Nanobody variants against a polymerase nucleotidyl transferase domain-containing protein

Target, a polymerase nucleotidyl transferase domain-containing protein: MKVDLTSLMAELKEGLQTLYGDRLKGLYLFGSYARHEADEESDVDVLVVLDRVDNYSQEIDRTGQMVSVLSLEHGVTISRVFATEQRWLEDQTMFFLNVREEAVPV

Starting nanobody, numbered sequentially along the chain: EVQLVESGGGVVQPGGSLRLSCAASGFTLRKARLYWYRQAAGIERELIASIGNRGNIRYVDSVKGRFTISRDNSENTMYLQMNSLRAEDTGLYYCAALIIDPETYKATLYWGQGTLVTVSS

Backbone model:
């Protein structure tokens, strides 16, 4: 089954915009799909940039059913990472350095 | 409180048609992403169609060309027009809505009770 990445990203962005409103500062595709290296078993990796992330597990909970439904609808596992705008712009860990190199805005 | 109520199920011969309705109360469908699922005996519930709040529609291959999902936001109702029905379409049909739960502020999938469709030869 091939992933319709354009539709998936549009639907995910729609859901996140509804949930977060002005708190949503960015949405980025990264990982193998962003590098054009994905296979049938690859996750769709997304970075969700918010104004604040006071409780990381709460953001996981808020988006859980949305991500689950989209994953089933498109036949793929969606892997989500949350970050504040400051971390996205300034964090110097290898994770964020690598993501900033390859990320594609959604 | 959020409620979804399906109607329109029944018994029909192969090749026949049915129109299912899903009436919502306690929230407006306008901003919800809406779904139809079905469950045959002994099989897990499967997604068959979805419609977004901006009108983006998707179908699984087994129903594409035969089923049409639509929404009427002024009547707060979603529909599934089912044509060219087959025996394998027999099952319990559920509507579902993905909305922001007003108490928990989580994206939450709400379910109807289901309406039975029987396609008998």
């Amino acid at each position: 089954m091939k992933v319709d990445l354009t539709s998936l990203m549009a639907e995910l962005k729609e859901g996140l915009q509804t949930l977060y409103g002005d708190r949503l500062k960015g949405l980025y595709l990264f990982g193998s799909y962003a590098r054009h290296e994905a296979d049938e078993e690859s996750d769709v990796d997304v970075l969700v940039v918010l104004d604040r992330v006071d409780n990381y597990s709460q953001e996981i909970d808020r988006t859980g059913q949305m991500v689950s439904v989209l994953s089933l609808e498109h036949g793929v596992t969606i892997s989500r990472v949350f970050a504040t705008e400051q971390r996205w712009l300034e964090d110097q860990t290898m994770f964020f350095l690598n993501v900033r190199e390859e990320a594609v805005p959604v | 409180e959020v409620q979804l109520v399906e109607s329109g199920g029944g018994v029909v011969q192969p090749g026949g048609s049915l129109r299912l309705s899903c009436a919502a109360s306690g929230f407006t469908l306008r901003k919800a992403r809406l779904y139809w699922y079905r469950q045959a005996a002994g099989i897990e519930r499967e997604l068959i169609a979805s419609i977004g709040n901006r009108g983006n529609i998707r179908y699984v291959d087994s129903v594409k060309g035969r089923f049409t999902i639509s929404r009427d936001n002024s009547e707060n109702t979603m529909y599934l027009q089912m044509n060219s029905l087959r025996a394998e379409d027999t099952g319990l049909y559920y509507c579902a809505a993905l909305i922001i739960d007003p108490e928990t502020y989580k994206a939450t999938l709400y379910w109807g009770q289901g309406t039975l469709v029987t396609v008998s030869s």

All structures and binding effects described here were computed, and none were measured.

Round 1. Mutating R to F at position 58, in the binder's CDR2, lowered predicted affinity. R58 had formed a salt bridge with target E73 and rested against target H74, whereas the F58 variant could not be placed reliably on the target. An aromatic ring has no positive charge to offer a glutamate, which probably explains the loss. The starting design remained the current lead.

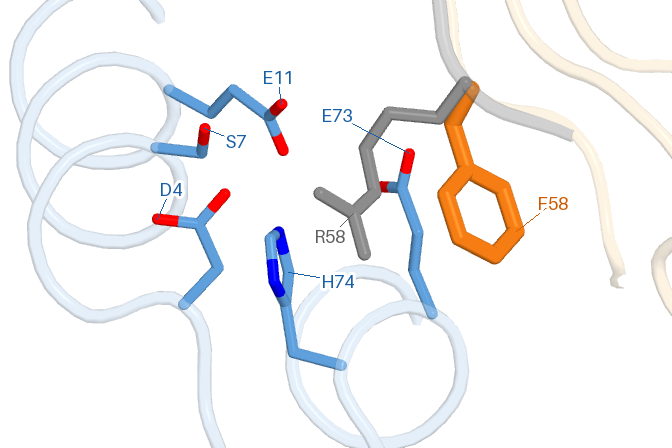
R to F at position 58, overlaid on the earlier design's pose, with the old side chain in gray, the new one in orange and target residues including E11, E73 and H74 in blue. Dashes in these pictures mark polar contacts in a single prediction; the discussion ignores those that don't recur across predictions.

Round 2. Two mutations came together, N to T at position 53 in CDR2 and K to Q at position 106 in CDR3, and predicted affinity rose. N53 had simply touched target E14, while T53 hydrogen-bonded to it. K106 had lain against target D61 and R62, which Q106 only grazed. Elsewhere, binder Y37 reached target L72, binder I100 reached target G15 and T18, and binder R58 left target H74. The new hydrogen bond may have helped, but neither mutation was tested alone. Both were carried forward.

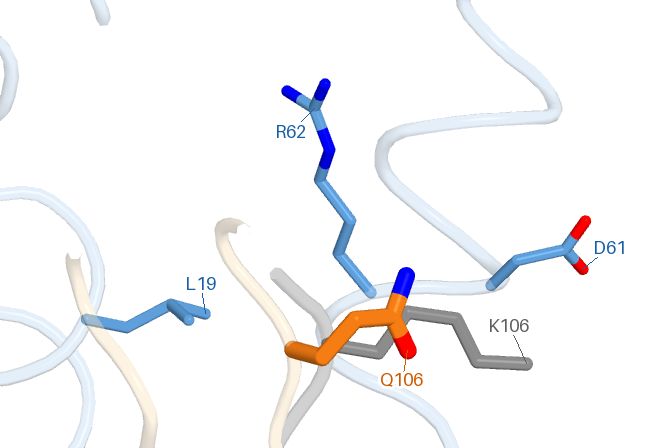
K to Q at position 106, with target L19, D61 and R62.

Round 3. With R to K at position 33, in CDR1, predicted affinity fell sharply. In the current lead, R33 made salt bridges to target E11 and E73 and touched target L70. The lysine variant had no dependable binding arrangement. Lysine keeps the charge, so arginine's longer reach and broad guanidinium group were probably needed to span the glutamates. R33 stayed.

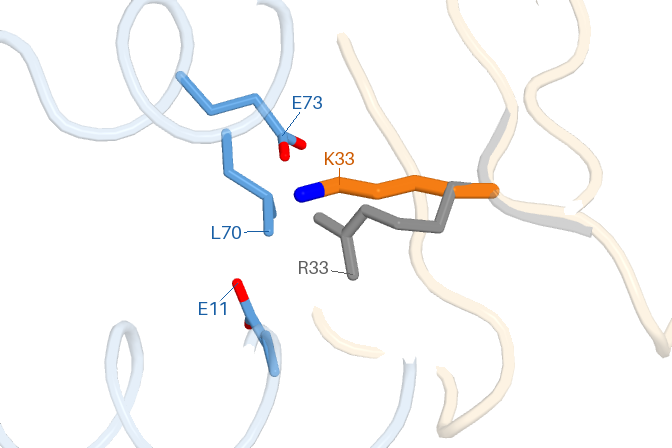
R to K at position 33, superimposed on the earlier design's pose beside target E11, L70 and E73.

Round 4. Y to S at position 35 in CDR1 was paired with L to V at position 109 in CDR3, and the modelled interface deteriorated badly. Both original residues had contacted target V69. Binder Y35 also hydrogen-bonded to target E73, and the backbone of binder L109 to target Q65. The variant's placement was uncertain. Smaller side chains may have left the target's valine poorly covered, though the blame cannot be divided between them. Neither was kept.

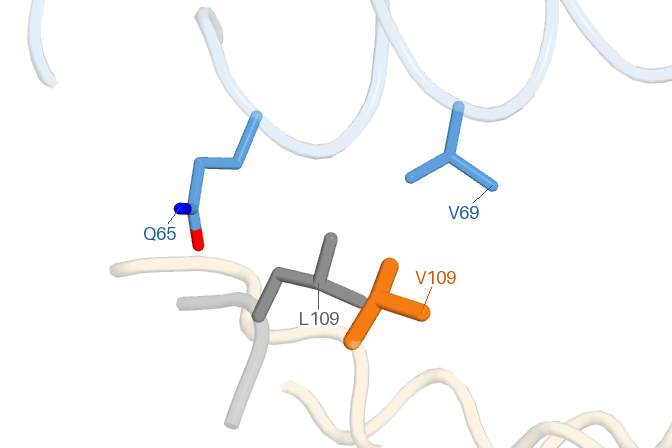
L to V at position 109, with target Q65 and V69.

Round 5. Changing S to F at position 50, in CDR2, was expected to hurt binding severely. The serine had hydrogen-bonded to target E73, and no trustworthy complex emerged with phenylalanine. Its ring cannot replace a hydroxyl as a hydrogen-bond donor and may have crowded the other binder residues around that glutamate. The current lead kept S50.

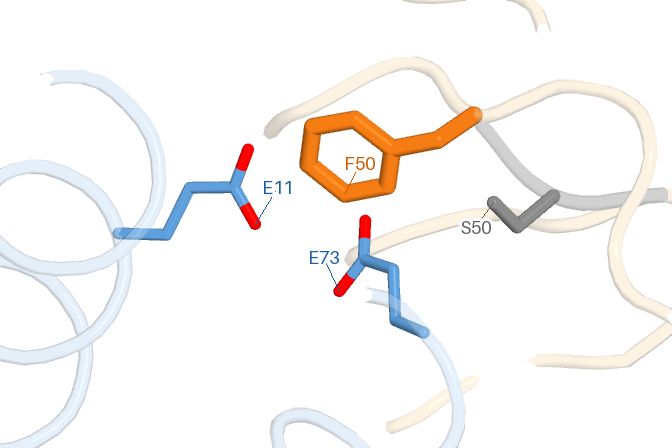
S to F at position 50, with target E11 and E73.

Round 6. This round combined P to Q at position 102 with L to N at position 109, both in CDR3, and predicted affinity decreased greatly. P102 had only brushed target T18 and L19, while L109 sat against target V69. The new contacts could not be established. Polar asparagine is plausibly a poor partner for valine, but losing proline's restraint on the loop could also have mattered. Both mutations were dropped.

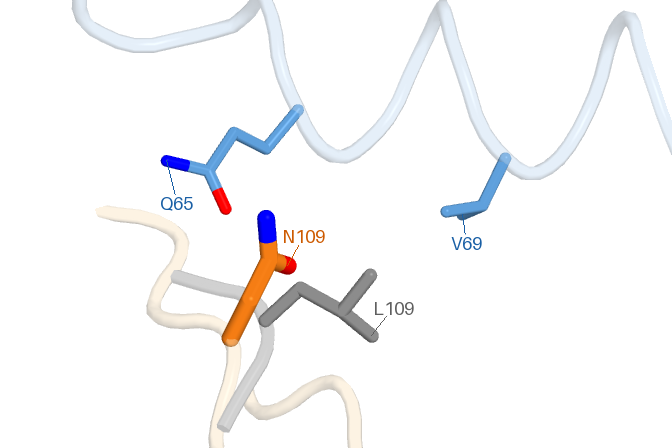
L to N at position 109, overlaid on the earlier design's pose near target Q65 and V69.

Round 7. After A to V at position 107, in CDR3, predicted affinity increased. A107 had made a backbone-to-backbone hydrogen bond with target R62, whereas V107 nestled against target L19, Q65 and M66. Binder I100 gained contact with target M66, and binder P102 with target L19. This added nonpolar contact apparently outweighed the losses, as binder R33 left target L70 and binder L109 gave up its backbone bond to target Q65. V107 joined the current lead.

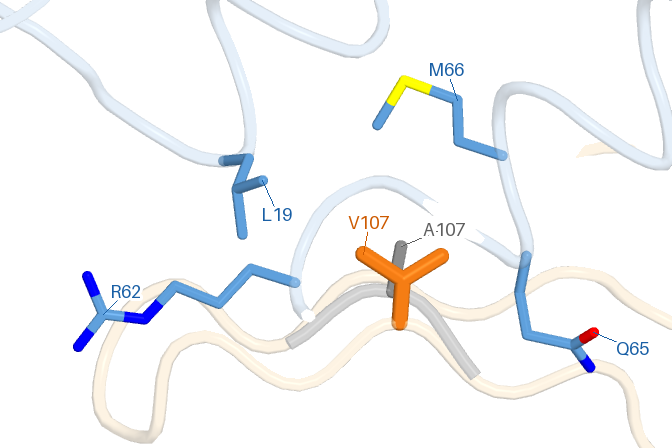
A to V at position 107, among target L19, R62, Q65 and M66.

Round 8. L to A at position 109 produced a large fall in predicted affinity. The leucine had covered target V69, and with alanine the binder's position became uncertain. This single mutation showed that the side chain at 109 mattered in its own right, presumably because a methyl group cannot reach across to the target helix as leucine does. L109 was retained.

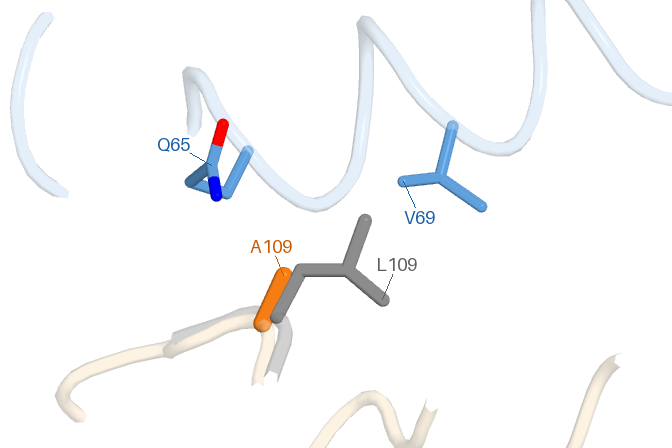
L to A at position 109, placed on the earlier design's pose with target Q65 and V69.

Round 9. When Y was mutated to Q at position 105, in CDR3, the modelled interface improved. Y105 had leaned on target L19 and R62 and hydrogen-bonded to target R23. Q105 gave up the leucine contact but kept the others, and added side-chain and backbone hydrogen bonds to target R62. A flexible amide that accepts hydrogen bonds seems well suited to these arginines. Binder L98 also gained contact with target V69, while binder P102 eased away from target L19. Q105 was carried forward.

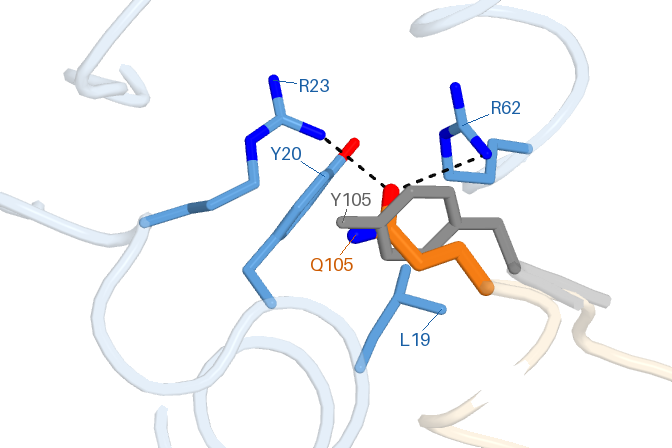
Y to Q at position 105, with target L19, Y20, R23 and R62.

Round 10. With L to Y at position 109, predicted affinity decreased steeply. Leucine had been in contact with target V69, and the tyrosine variant yielded no reliable binding geometry. Since alanine had also fared badly, the site appears to favor a medium-sized aliphatic side chain over either a tiny one or a large ring. The current lead was unchanged.

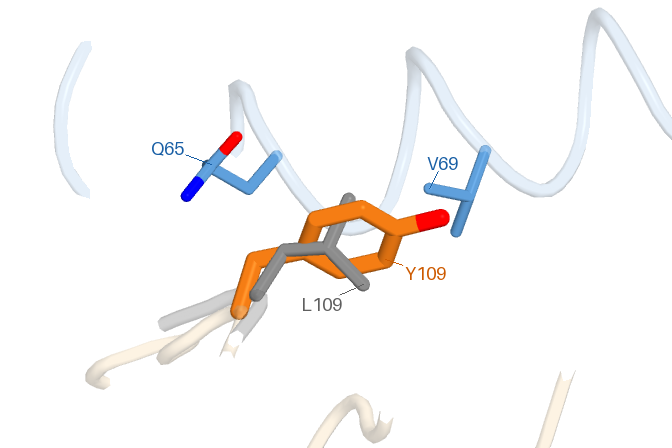
L to Y at position 109, superimposed on the earlier design's pose beside target Q65 and V69.

Round 11. Mutating L to F at position 98, in CDR3, made the modelled interface deteriorate markedly. L98 had fitted against target Q65, M66 and V69, neighbors on one helix, and the F98 complex was too uncertain to interpret. Both side chains are hydrophobic, so the likely problem was the size and flat shape of the ring. L98 stayed.

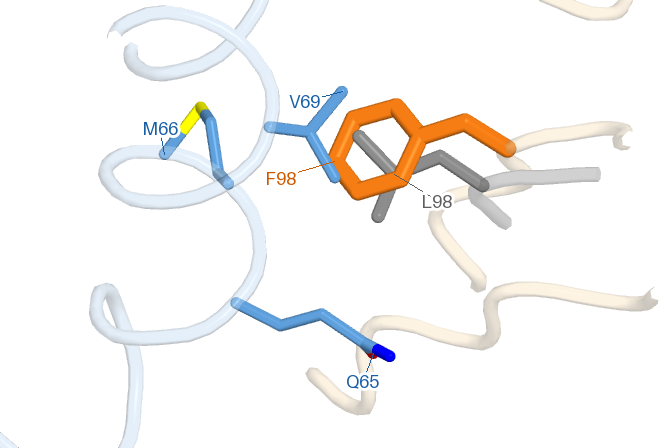
L to F at position 98, with target Q65, M66 and V69.

Round 12. P to W at position 102 was expected to hurt binding a great deal. Despite its bulk, tryptophan only skimmed target T18 and L19, as proline had, and binder L98 lost its contact with target V69. These small changes do not explain so large an effect. Proline may have helped hold CDR3 in shape, and it remained in the current lead.

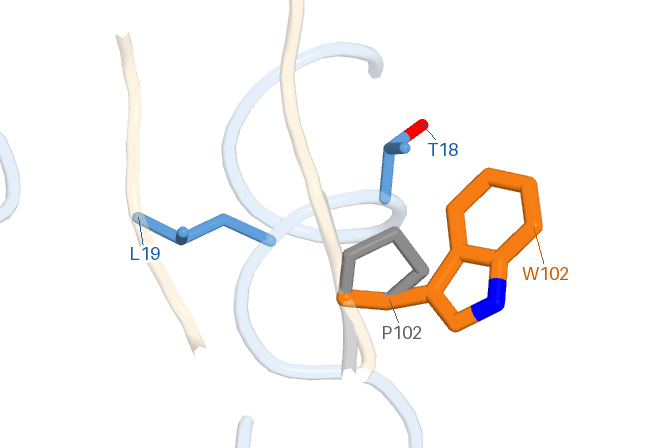
P to W at position 102, next to target T18 and L19.

Round 13. Changing T to I at position 104, in CDR3, left predicted affinity about the same. Either side chain made only glancing contact with target R62. Binder L109 regained its backbone hydrogen bond to target Q65 while binder Y37 lost touch with target L72, shifts that may have offset each other. The current lead stayed as it was.

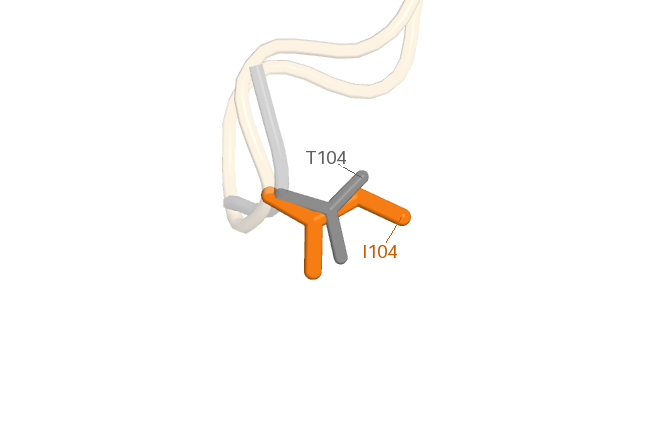
T to I at position 104, with no target residue close enough to be drawn.

Round 14. N to E at position 56 in CDR2 came with V to A at position 107, and predicted affinity rose. N56 had hydrogen-bonded to target E11, whereas E56 put a negative charge beside that glutamate, normally an unfavorable arrangement. A107 traded valine's contacts with target L19 and M66 for the backbone bond to target R62. Binder Q106 gained a hydrogen bond to the backbone of target D61, the backbone of binder L109 bonded to target Q65, and binder R33 returned to target L70. Binder L98 and I100 lost contact with target V69 and M66, respectively. Valine had been preferred in round 7, and the contacts do not settle why this pair did better. Both mutations entered the current lead.

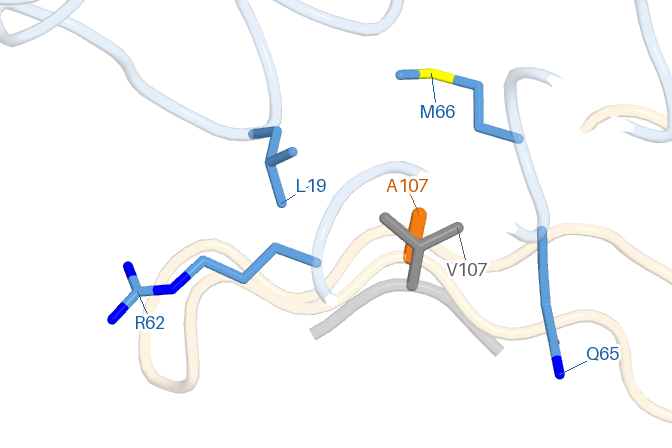
V to A at position 107, among target L19, R62, Q65 and M66.

Round 15. Following S to H at position 50, predicted affinity fell heavily. Histidine touched and hydrogen-bonded to target E73 just as serine had, so the contacts offer no explanation. Taken with the phenylalanine result, this suggests there was little room for a ring, even one capable of hydrogen bonding. S50 was kept.

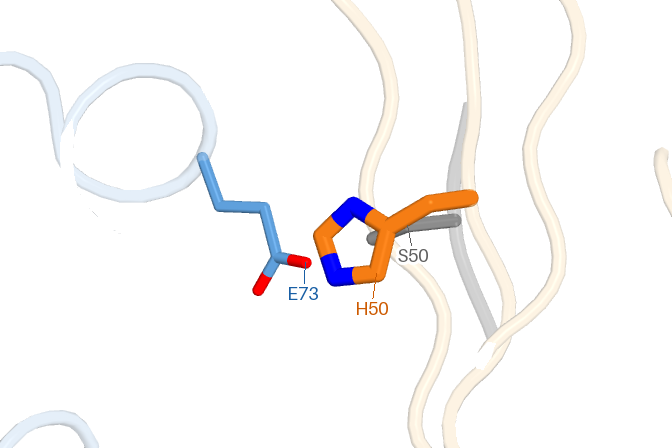
S to H at position 50, with target E73.

Round 16. R to L at position 58 caused a large decrease in predicted affinity. By then R58 formed salt bridges with both target E11 and E73, and the leucine variant found no convincing placement. As with phenylalanine, removing a positive charge from this acidic patch was the probable cause. The arginine remained.

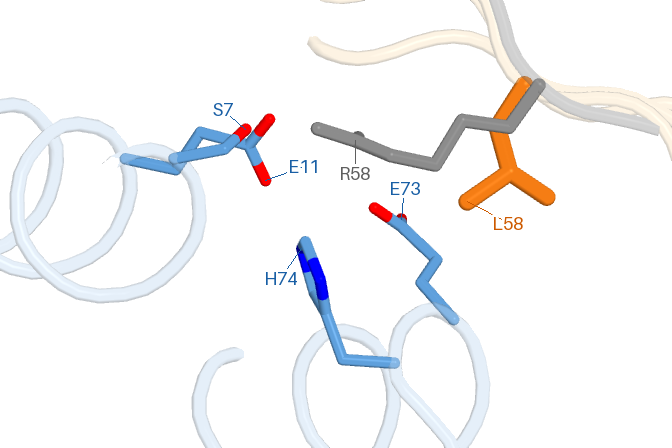
R to L at position 58, with target S7, E11, E73 and H74.

Round 17. T to I at position 104 was tried on the current lead, now carrying E56 and A107, and predicted affinity increased. T104 had no consistent contact with the target, and I104 merely grazed target R62, too little to account for the gain. The same mutation had been neutral in round 13, so its effect may depend on the surrounding sequence. I104 was carried forward.

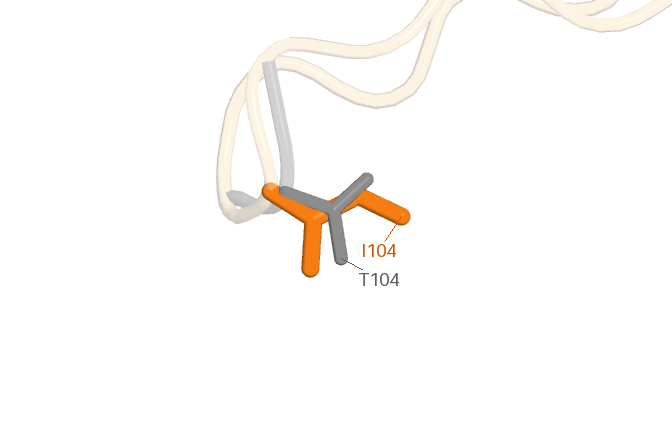
T to I at position 104, with no target residue near enough to appear.

Round 18. With R to G at position 54, in CDR2, predicted affinity was essentially unchanged. R54 had lightly brushed target A10, E11 and E14, and glycine made no lasting contact. Unlike binder R33 and R58, this arginine had formed no salt bridge, which probably explains why it was dispensable. The current lead kept R54.

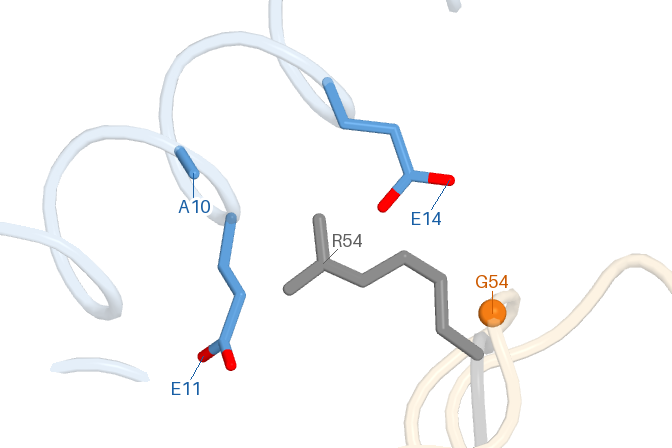
R to G at position 54, with target A10, E11 and E14.

The best design overall came from round 17. It differed from the start by T53, E56, I104, Q105 and Q106, its interface was modelled with confidence, and its predicted affinity was far higher.

Final nanobody: EVQLVESGGGVVQPGGSLRLSCAASGFTLRKARLYWYRQAAGIERELIASIGTRGEIRYVDSVKGRFTISRDNSENTMYLQMNSLRAEDTGLYYCAALIIDPEIQQATLYWGQGTLVTVSS

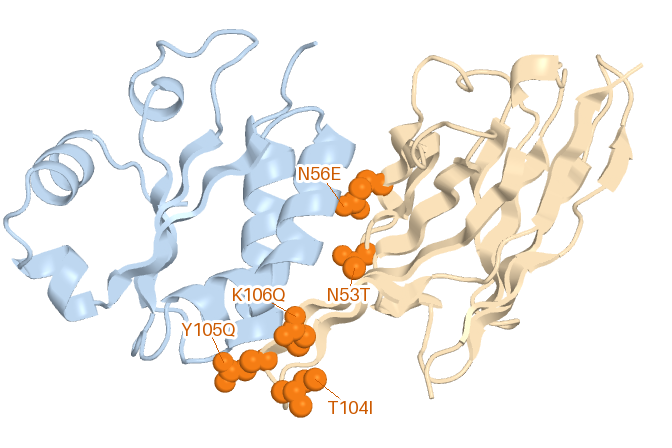
The whole final complex, with the target in pale blue, the binder in pale orange and the side chains that differ from the start as orange spheres.

At the target's acidic patch, the predictions favored arginine at binder positions 33 and 58, each bridging target E11 and E73. Hydroxyl groups completed that network, with binder Y35 and the small S50 bonding to target E73, and binder T53 to target E14. Along the target's helices they favored aliphatic side chains: binder L98 against target M66 and V69, binder L109 near target Q65 and V69, and binder I100 against target G15, T18 and L19. The binder's framework residues Y37 and L47 covered target L72, though these two and I100 were never varied.

Around target R23, D61 and R62, the favored design relied on hydrogen bonds from binder Q105, Q106 and the backbone of A107. The evidence was clearest for Q105, since T53, E56 and Q106 arrived only in pairs and the preferences at 104 and 107 may depend on context. The predictions argued against lysine at binder position 33, hydrophobic replacements at 58, rings at 50 or 98, a much smaller or larger residue at 109, and tryptophan in place of P102.